# Fitting an antibody Fv to ribosome-binding factor A

A surface that mixes exposed hydrocarbon with charged and polar groups poses a double problem: a binder must cover the former while finding partners for any of the latter that it buries. Ribosome-binding factor A from *Entomospira* presented such a site, built from helices and adjoining loops.

Target sequence: MNTRRQQRLASTIEQTIMLAISQGEIKDPRVKSEIVITEIDLARDMSQVKVYVGSYLSKDELERAVEGLNSASGLMRSILGRVLQTKQTPRPIFIMDERLKEGFYLGKKIVQANRAAGITEEDVKKAQAEGFGQE

Starting Fv: VH: QVQLQESGAELVRPGASVKLSCKASGYTIADYMMNWVKQRPGQGLEWIGNIIPYRDSINYNQKFKDKATLTVDKSSNTAYIQLSSPTSEDSAVYYCTRPTVPSPYWGQGTTLTVSA VL: DIQLTQSPALMSASPGEKVTMTCSASSSISSVYWYQQKPRSSPKPWIYLTSKLVSGVPARFSGSGSGTSYSLTISSMEAEDAATYYCQQVYGSRRTFGGGTKLELK

All structures and effects on binding were computed, not determined by experiment. Numbering runs sequentially along each chain, not by an antibody convention, and residues without a VH or VL label belong to the target. Each variant was made from the template, the best design so far, and its substitutions were carried forward only if it ranked higher.

## 1. VH position 100

Changing VH threonine 100 to asparagine was predicted to reduce binding greatly relative to the template. This CDR-H3 threonine had only grazed the target's Gln23, Glu25 and Arg82, yet the variant had no reliable pose. Its branched side chain may have helped shape the loop.

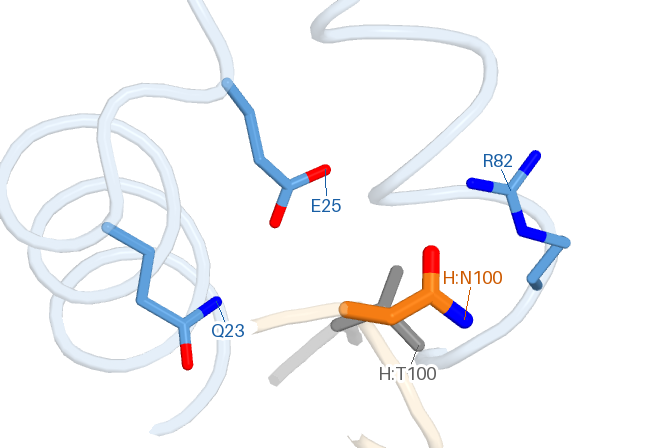
VH threonine 100 (old, gray) to asparagine (new, orange), with target Gln23, Glu25 and Arg82 in blue. The close-ups each come from a single predicted structure, whose polar contacts are dashed; some don't hold up in repeat predictions, and the text doesn't count them.

## 2. VH position 54

Per the model, VH tyrosine 54 to aspartate probably lowered affinity sharply. The CDR-H2 tyrosine had hydrogen-bonded to the target's Gly24 backbone and lain against Gly24 and Lys27. No credible complex remained, suggesting that a short carboxylate could not replace the ring's reach and surface.

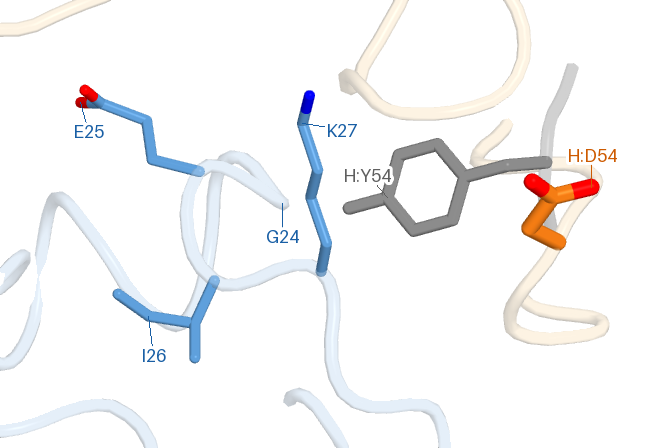
VH tyrosine 54 to aspartate, with target Gly24, Glu25, Ile26 and Lys27.

## 3. VH 31 and 101, VL 28 and 31

VH aspartate 31 to glycine, VH valine 101 to isoleucine, VL serine 28 to aspartate and VL serine 31 to arginine together ranked far below the template, with no dependable pose. VH Asp31 had formed a salt bridge with target Lys27, VH Val101 had packed against Leu19 and Ile79, and both serines had been marginal contacts. Losing the charge pair or crowding the valine's site could have contributed.

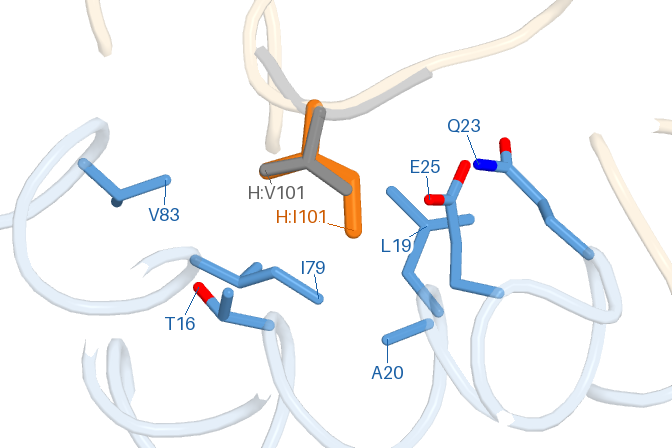
VH valine 101 to isoleucine, with target Leu19, Ala20, Ile79 and Val83.

## 4. VH 102, VL 28, 48 and 90

Combining VH proline 102 to glutamate, VL serine 28 to tyrosine, VL tyrosine 48 to phenylalanine and VL valine 90 to tryptophan greatly reduced predicted binding. VH Pro102 had rested on target Arg82, VL Tyr48 on Val83 and VL Val90 on Leu19. The variant could not be placed confidently; tryptophan's bulk was one possible cause among several.

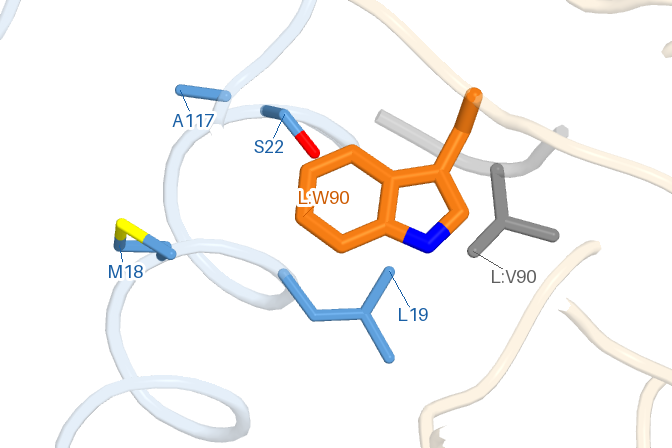
VL valine 90 to tryptophan, laid onto the template's pose, with target Met18, Leu19, Ser22 and Ala117.

## 5. VL position 31

According to the model, VL serine 31 to tyrosine probably weakened binding severely. The CDR-L1 serine had just brushed target Gln15, but the variant had no reliable pose. A light contact need not mean room for a ring.

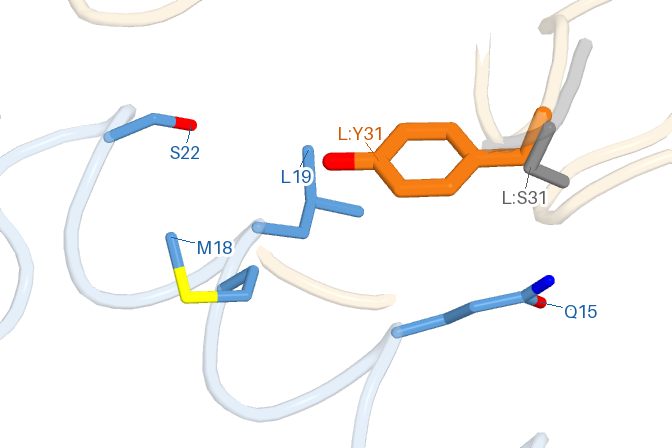
VL serine 31 to tyrosine, with target Gln15, Met18, Leu19 and Ser22.

## 6. VH 33, 54 and 99, VL 49

VH methionine 33 to isoleucine, VH tyrosine 54 to aspartate, VH proline 99 to phenylalanine and VL leucine 49 to phenylalanine jointly fared far worse, yielding no credible complex. VH Met33 and VH Pro99 had packed against target Gln23, and VL Leu49 against Gln15. Since the aspartate had been damaging alone, the other substitutions could not be judged.

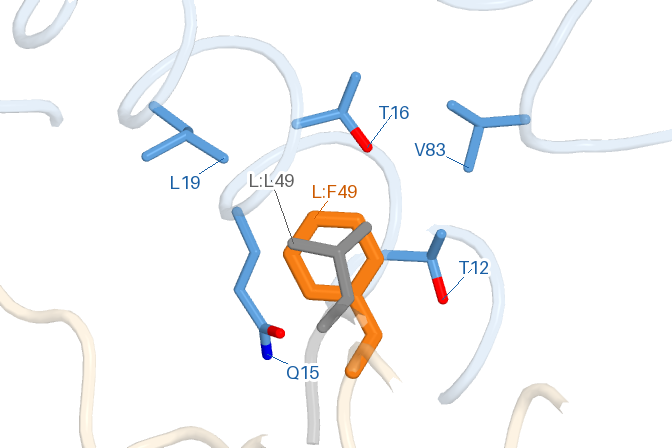
VL leucine 49 to phenylalanine, with target Thr12, Gln15, Thr16, Leu19 and Val83.

## 7. VL position 31

The predicted effect of VL serine 31 to glutamate was a large loss of binding, again without a dependable pose. Acidic, aromatic and basic replacements had now all appeared in poor variants, although arginine was never tested alone. All exceed serine in size, suggesting limited space near target Gln15.

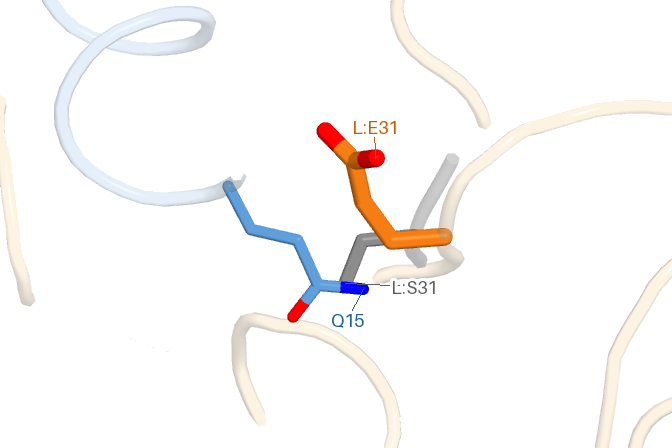
VL serine 31 to glutamate, with target Gln15.

## 8. VH position 55

Per the model, VH arginine 55 to lysine probably cut affinity drastically. The CDR-H2 arginine had hydrogen-bonded to the target's Val31 backbone, and the variant could not be placed reliably. Charge was conserved, so the guanidinium group's reach and geometry seemed to matter.

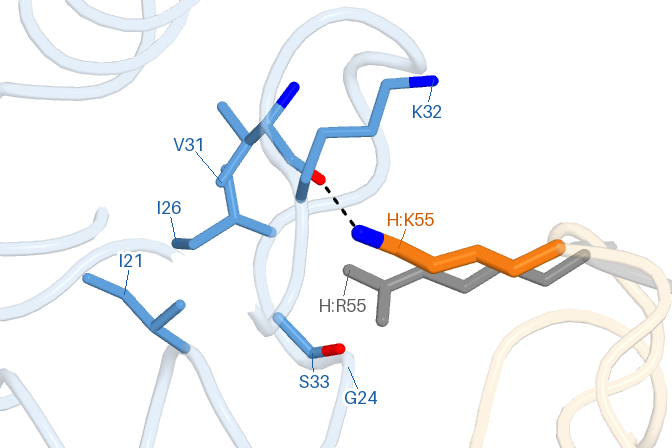
VH arginine 55 to lysine, with target Ile21, Gly24, Ile26 and Val31.

## 9. VL position 29

VL isoleucine 29 to glutamate came out about level with the template and was not kept. The isoleucine had skimmed target Ala116, whereas glutamate made no lasting contact. VL Tyr91 and VL Gly92 lost their contacts with Ala117, perhaps offset by a new hydrogen bond from VH Tyr54 to the Ile26 backbone.

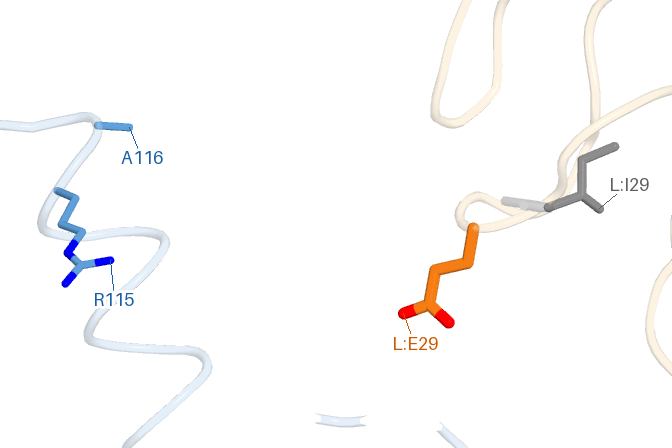
VL isoleucine 29 to glutamate, with target Arg115 and Ala116.

## 10. VH 32 and 102, VL 29 and 52

Together, VH tyrosine 32 to arginine, VH proline 102 to isoleucine, VL isoleucine 29 to valine and VL lysine 52 to leucine improved predicted binding, and this variant became the template. VH Ile102 covered target Val83 as well as Arg82, plausibly a better hydrophobic fit. VH Arg32 lightly approached Gly24, Glu25 and Lys27. VL Leu52 only grazed Val83, where lysine had packed against both it and Thr12, and VL Val29 made no steady contact.

The pose also shifted. VH Tyr54 engaged Ile26 and the VH Thr100 backbone bonded to Gln23, while other contacts with Gln15, Arg82 and Val83 were lost. No single substitution could be credited.

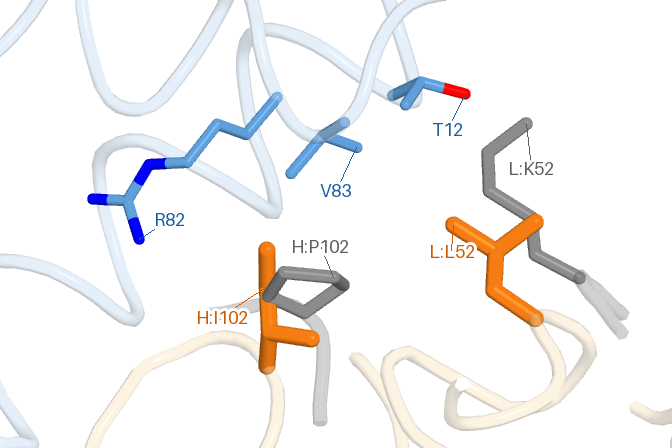
VH proline 102 to isoleucine and VL lysine 52 to leucine, with target Thr12, Arg82 and Val83.

## 11. VL 33, 93, 94 and 95

In the model, VL tyrosine 33 to isoleucine, serine 93 to glycine, arginine 94 to proline and arginine 95 to leucine probably lowered affinity steeply. VL Tyr33 had packed on target Leu19, and VL Arg95 had hydrogen-bonded to Gln23 and the Ser22 backbone. Neither replacement held a contact, a likely source of the loss, although glycine and proline might also have reshaped CDR-L3.

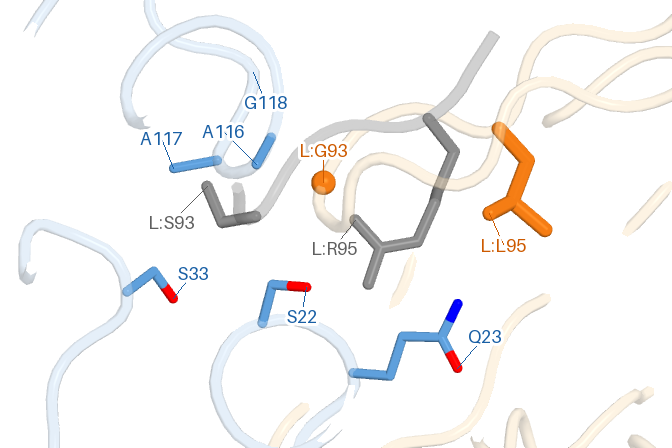
VL serine 93 to glycine and arginine 95 to leucine, with target Ser22, Gln23 and Ser33.

## 12. VH position 31

Against the template, VH aspartate 31 to asparagine was computed to bind less well. The amide still packed against target Lys27 but could not form the salt bridge, and VL Arg95 lost its bond to Gln23. Because the two side chains are similar in shape, the missing charge was the likeliest explanation.

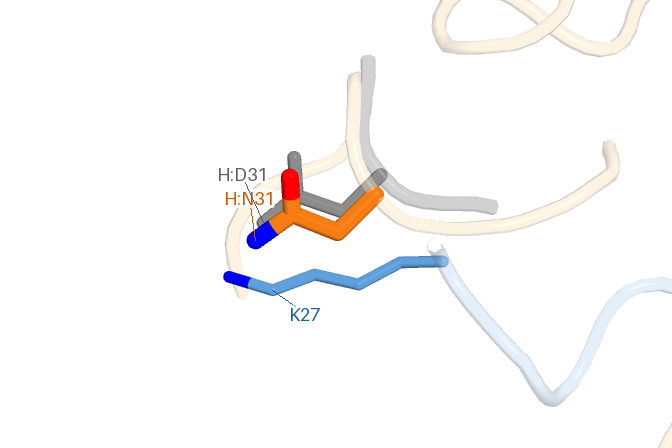
VH aspartate 31 to asparagine, with target Lys27.

## 13. VH position 100

What VH threonine 100 to glycine did to predicted binding was reduce it greatly. The backbone bond to target Gln23 survived, but the pose moved, parting VH Tyr54 from Ile26 and breaking the VH Val101 backbone bond to Glu25. As with asparagine, threonine's apparent role in bracing CDR-H3 went unfilled.

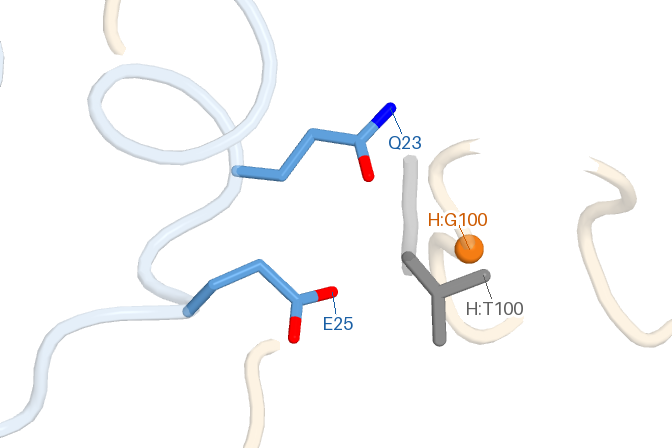
VH threonine 100 to glycine, with target Gln23 and Glu25.

## 14. VH position 102

Per the model, VH isoleucine 102 to tryptophan probably left affinity unaltered, so isoleucine was retained. The indole kept contact with target Arg82 and exchanged Val83 for Ile79. This position seemed to accommodate hydrophobic side chains of quite different sizes.

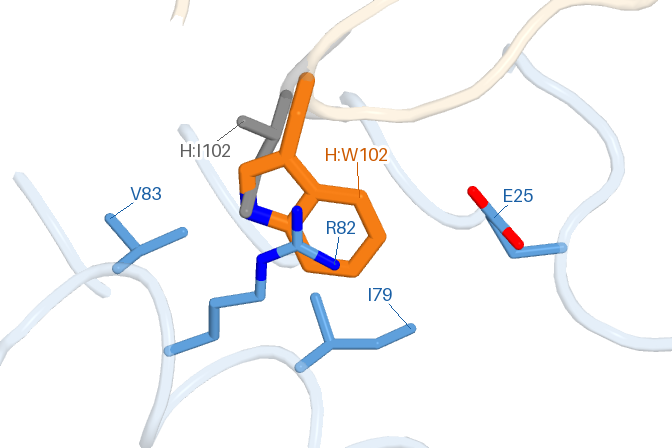
VH isoleucine 102 to tryptophan, with target Glu25, Ile79, Arg82 and Val83.

## 15. VL position 33

VL tyrosine 33 to asparagine ranked far below the template. Like isoleucine earlier, asparagine failed to maintain contact with target Leu19. VL Leu49 also lost Leu19, and hydrogen bonds to Ser22 and Glu25 disappeared, suggesting that the ring supported the surrounding interface.

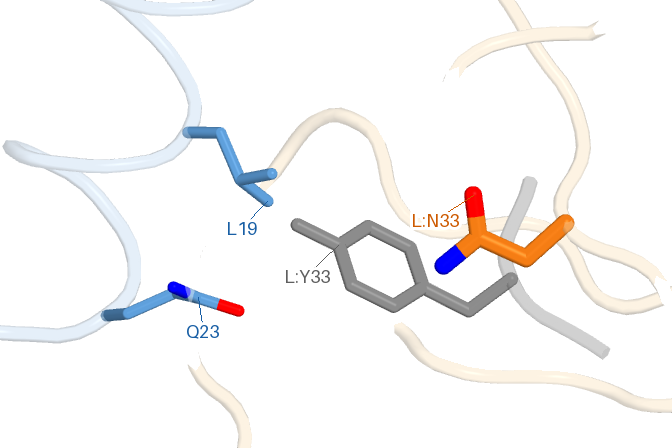
VL tyrosine 33 to asparagine, with target Leu19 and Gln23.

## 16. VH 31 and 54, VL 48 and 91

VH aspartate 31 to serine, VH tyrosine 54 to lysine, VL tyrosine 48 to tryptophan and VL tyrosine 91 to phenylalanine together reduced predicted binding severely, leaving no credible pose. VL Tyr48 had grazed target Arg82 and Val83, and VL Tyr91 had packed against Met18 and Ala116. The VH substitutions removed both partners of Lys27 and put a like charge nearby, a plausible but unisolated cause.

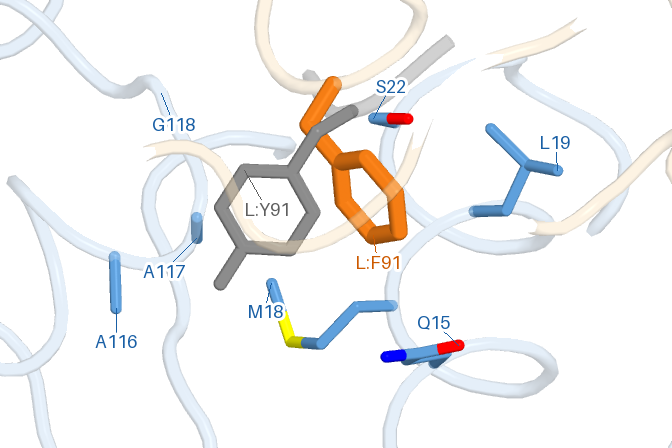
VL tyrosine 91 to phenylalanine, with target Met18, Leu19, Ala116 and Ala117.

## 17. VL position 94

According to the model, VL arginine 94 to phenylalanine probably raised affinity, and the substitution was kept. Neither residue touched the target steadily, so direct contacts did not explain the gain. Elsewhere, the VL Ser30 backbone bonded to Gln15 and Ala116, VL Tyr33 bonded to Gln23, and VL Tyr91 lost Met18. The light-chain loops may have settled differently.

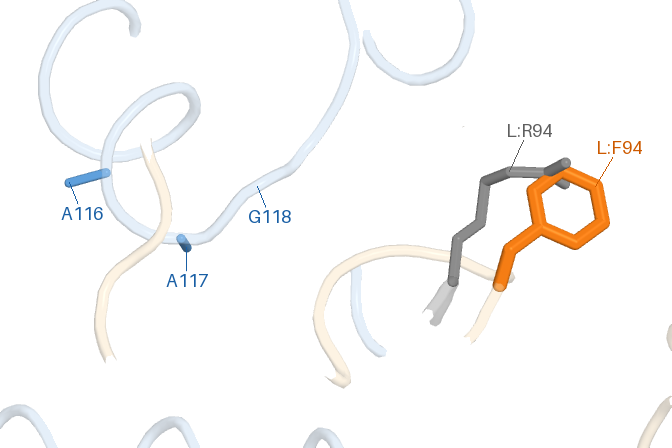
VL arginine 94 to phenylalanine, with target Ala116, Ala117 and Gly118.

## What the target wants from a binder

Variant 17 was the best design, ranking far above the start with a confidently modelled interface. It carried VH Arg32 and Ile102, and VL Val29, Leu52 and Phe94.

Final Fv: VH: QVQLQESGAELVRPGASVKLSCKASGYTIADRMMNWVKQRPGQGLEWIGNIIPYRDSINYNQKFKDKATLTVDKSSNTAYIQLSSPTSEDSAVYYCTRPTVISPYWGQGTTLTVSA VL: DIQLTQSPALMSASPGEKVTMTCSASSSVSSVYWYQQKPRSSPKPWIYLTSLLVSGVPARFSGSGSGTSYSLTISSMEAEDAATYYCQQVYGSFRTFGGGTKLELK

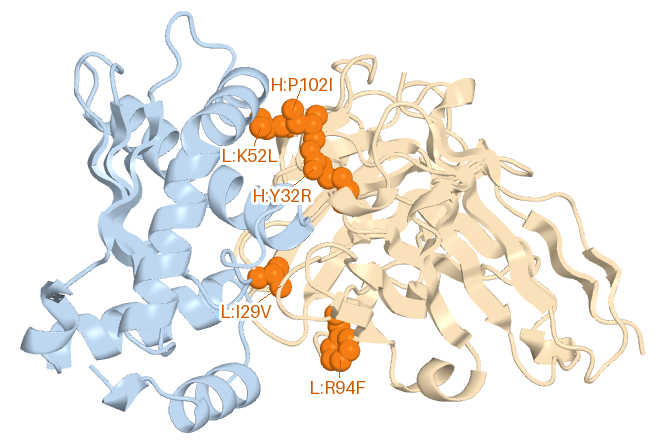
The final complex, with the target pale blue, the binder pale orange and side chains that differ from the start as orange spheres.

The predictions favored hydrophobic cover for the target's helices: an aromatic ring at VL 33 over Leu19, and isoleucine or tryptophan at VH 102 beside Arg82. VH Val101, VL Leu49 and VL Tyr91 completed the packing around Leu19, though none was tested alone.

Along the target's loop, they favored specific polar partners: a carboxylate at VH 31 for Lys27, tyrosine at VH 54 for the Gly24 and Ile26 backbone, and arginine at VH 55 for the Val31 backbone. VL Arg95 similarly bonded to the Ser22 backbone.

They disfavored enlarging VL Ser31, replacing VH Thr100, shrinking VL Tyr33 or exchanging VH Tyr54 for a charged residue. Even conservative substitutions at VH 31 and 55 carried a predicted cost, leaving VH 102, VL 29 and VL 94 as the positions that appeared most open to change.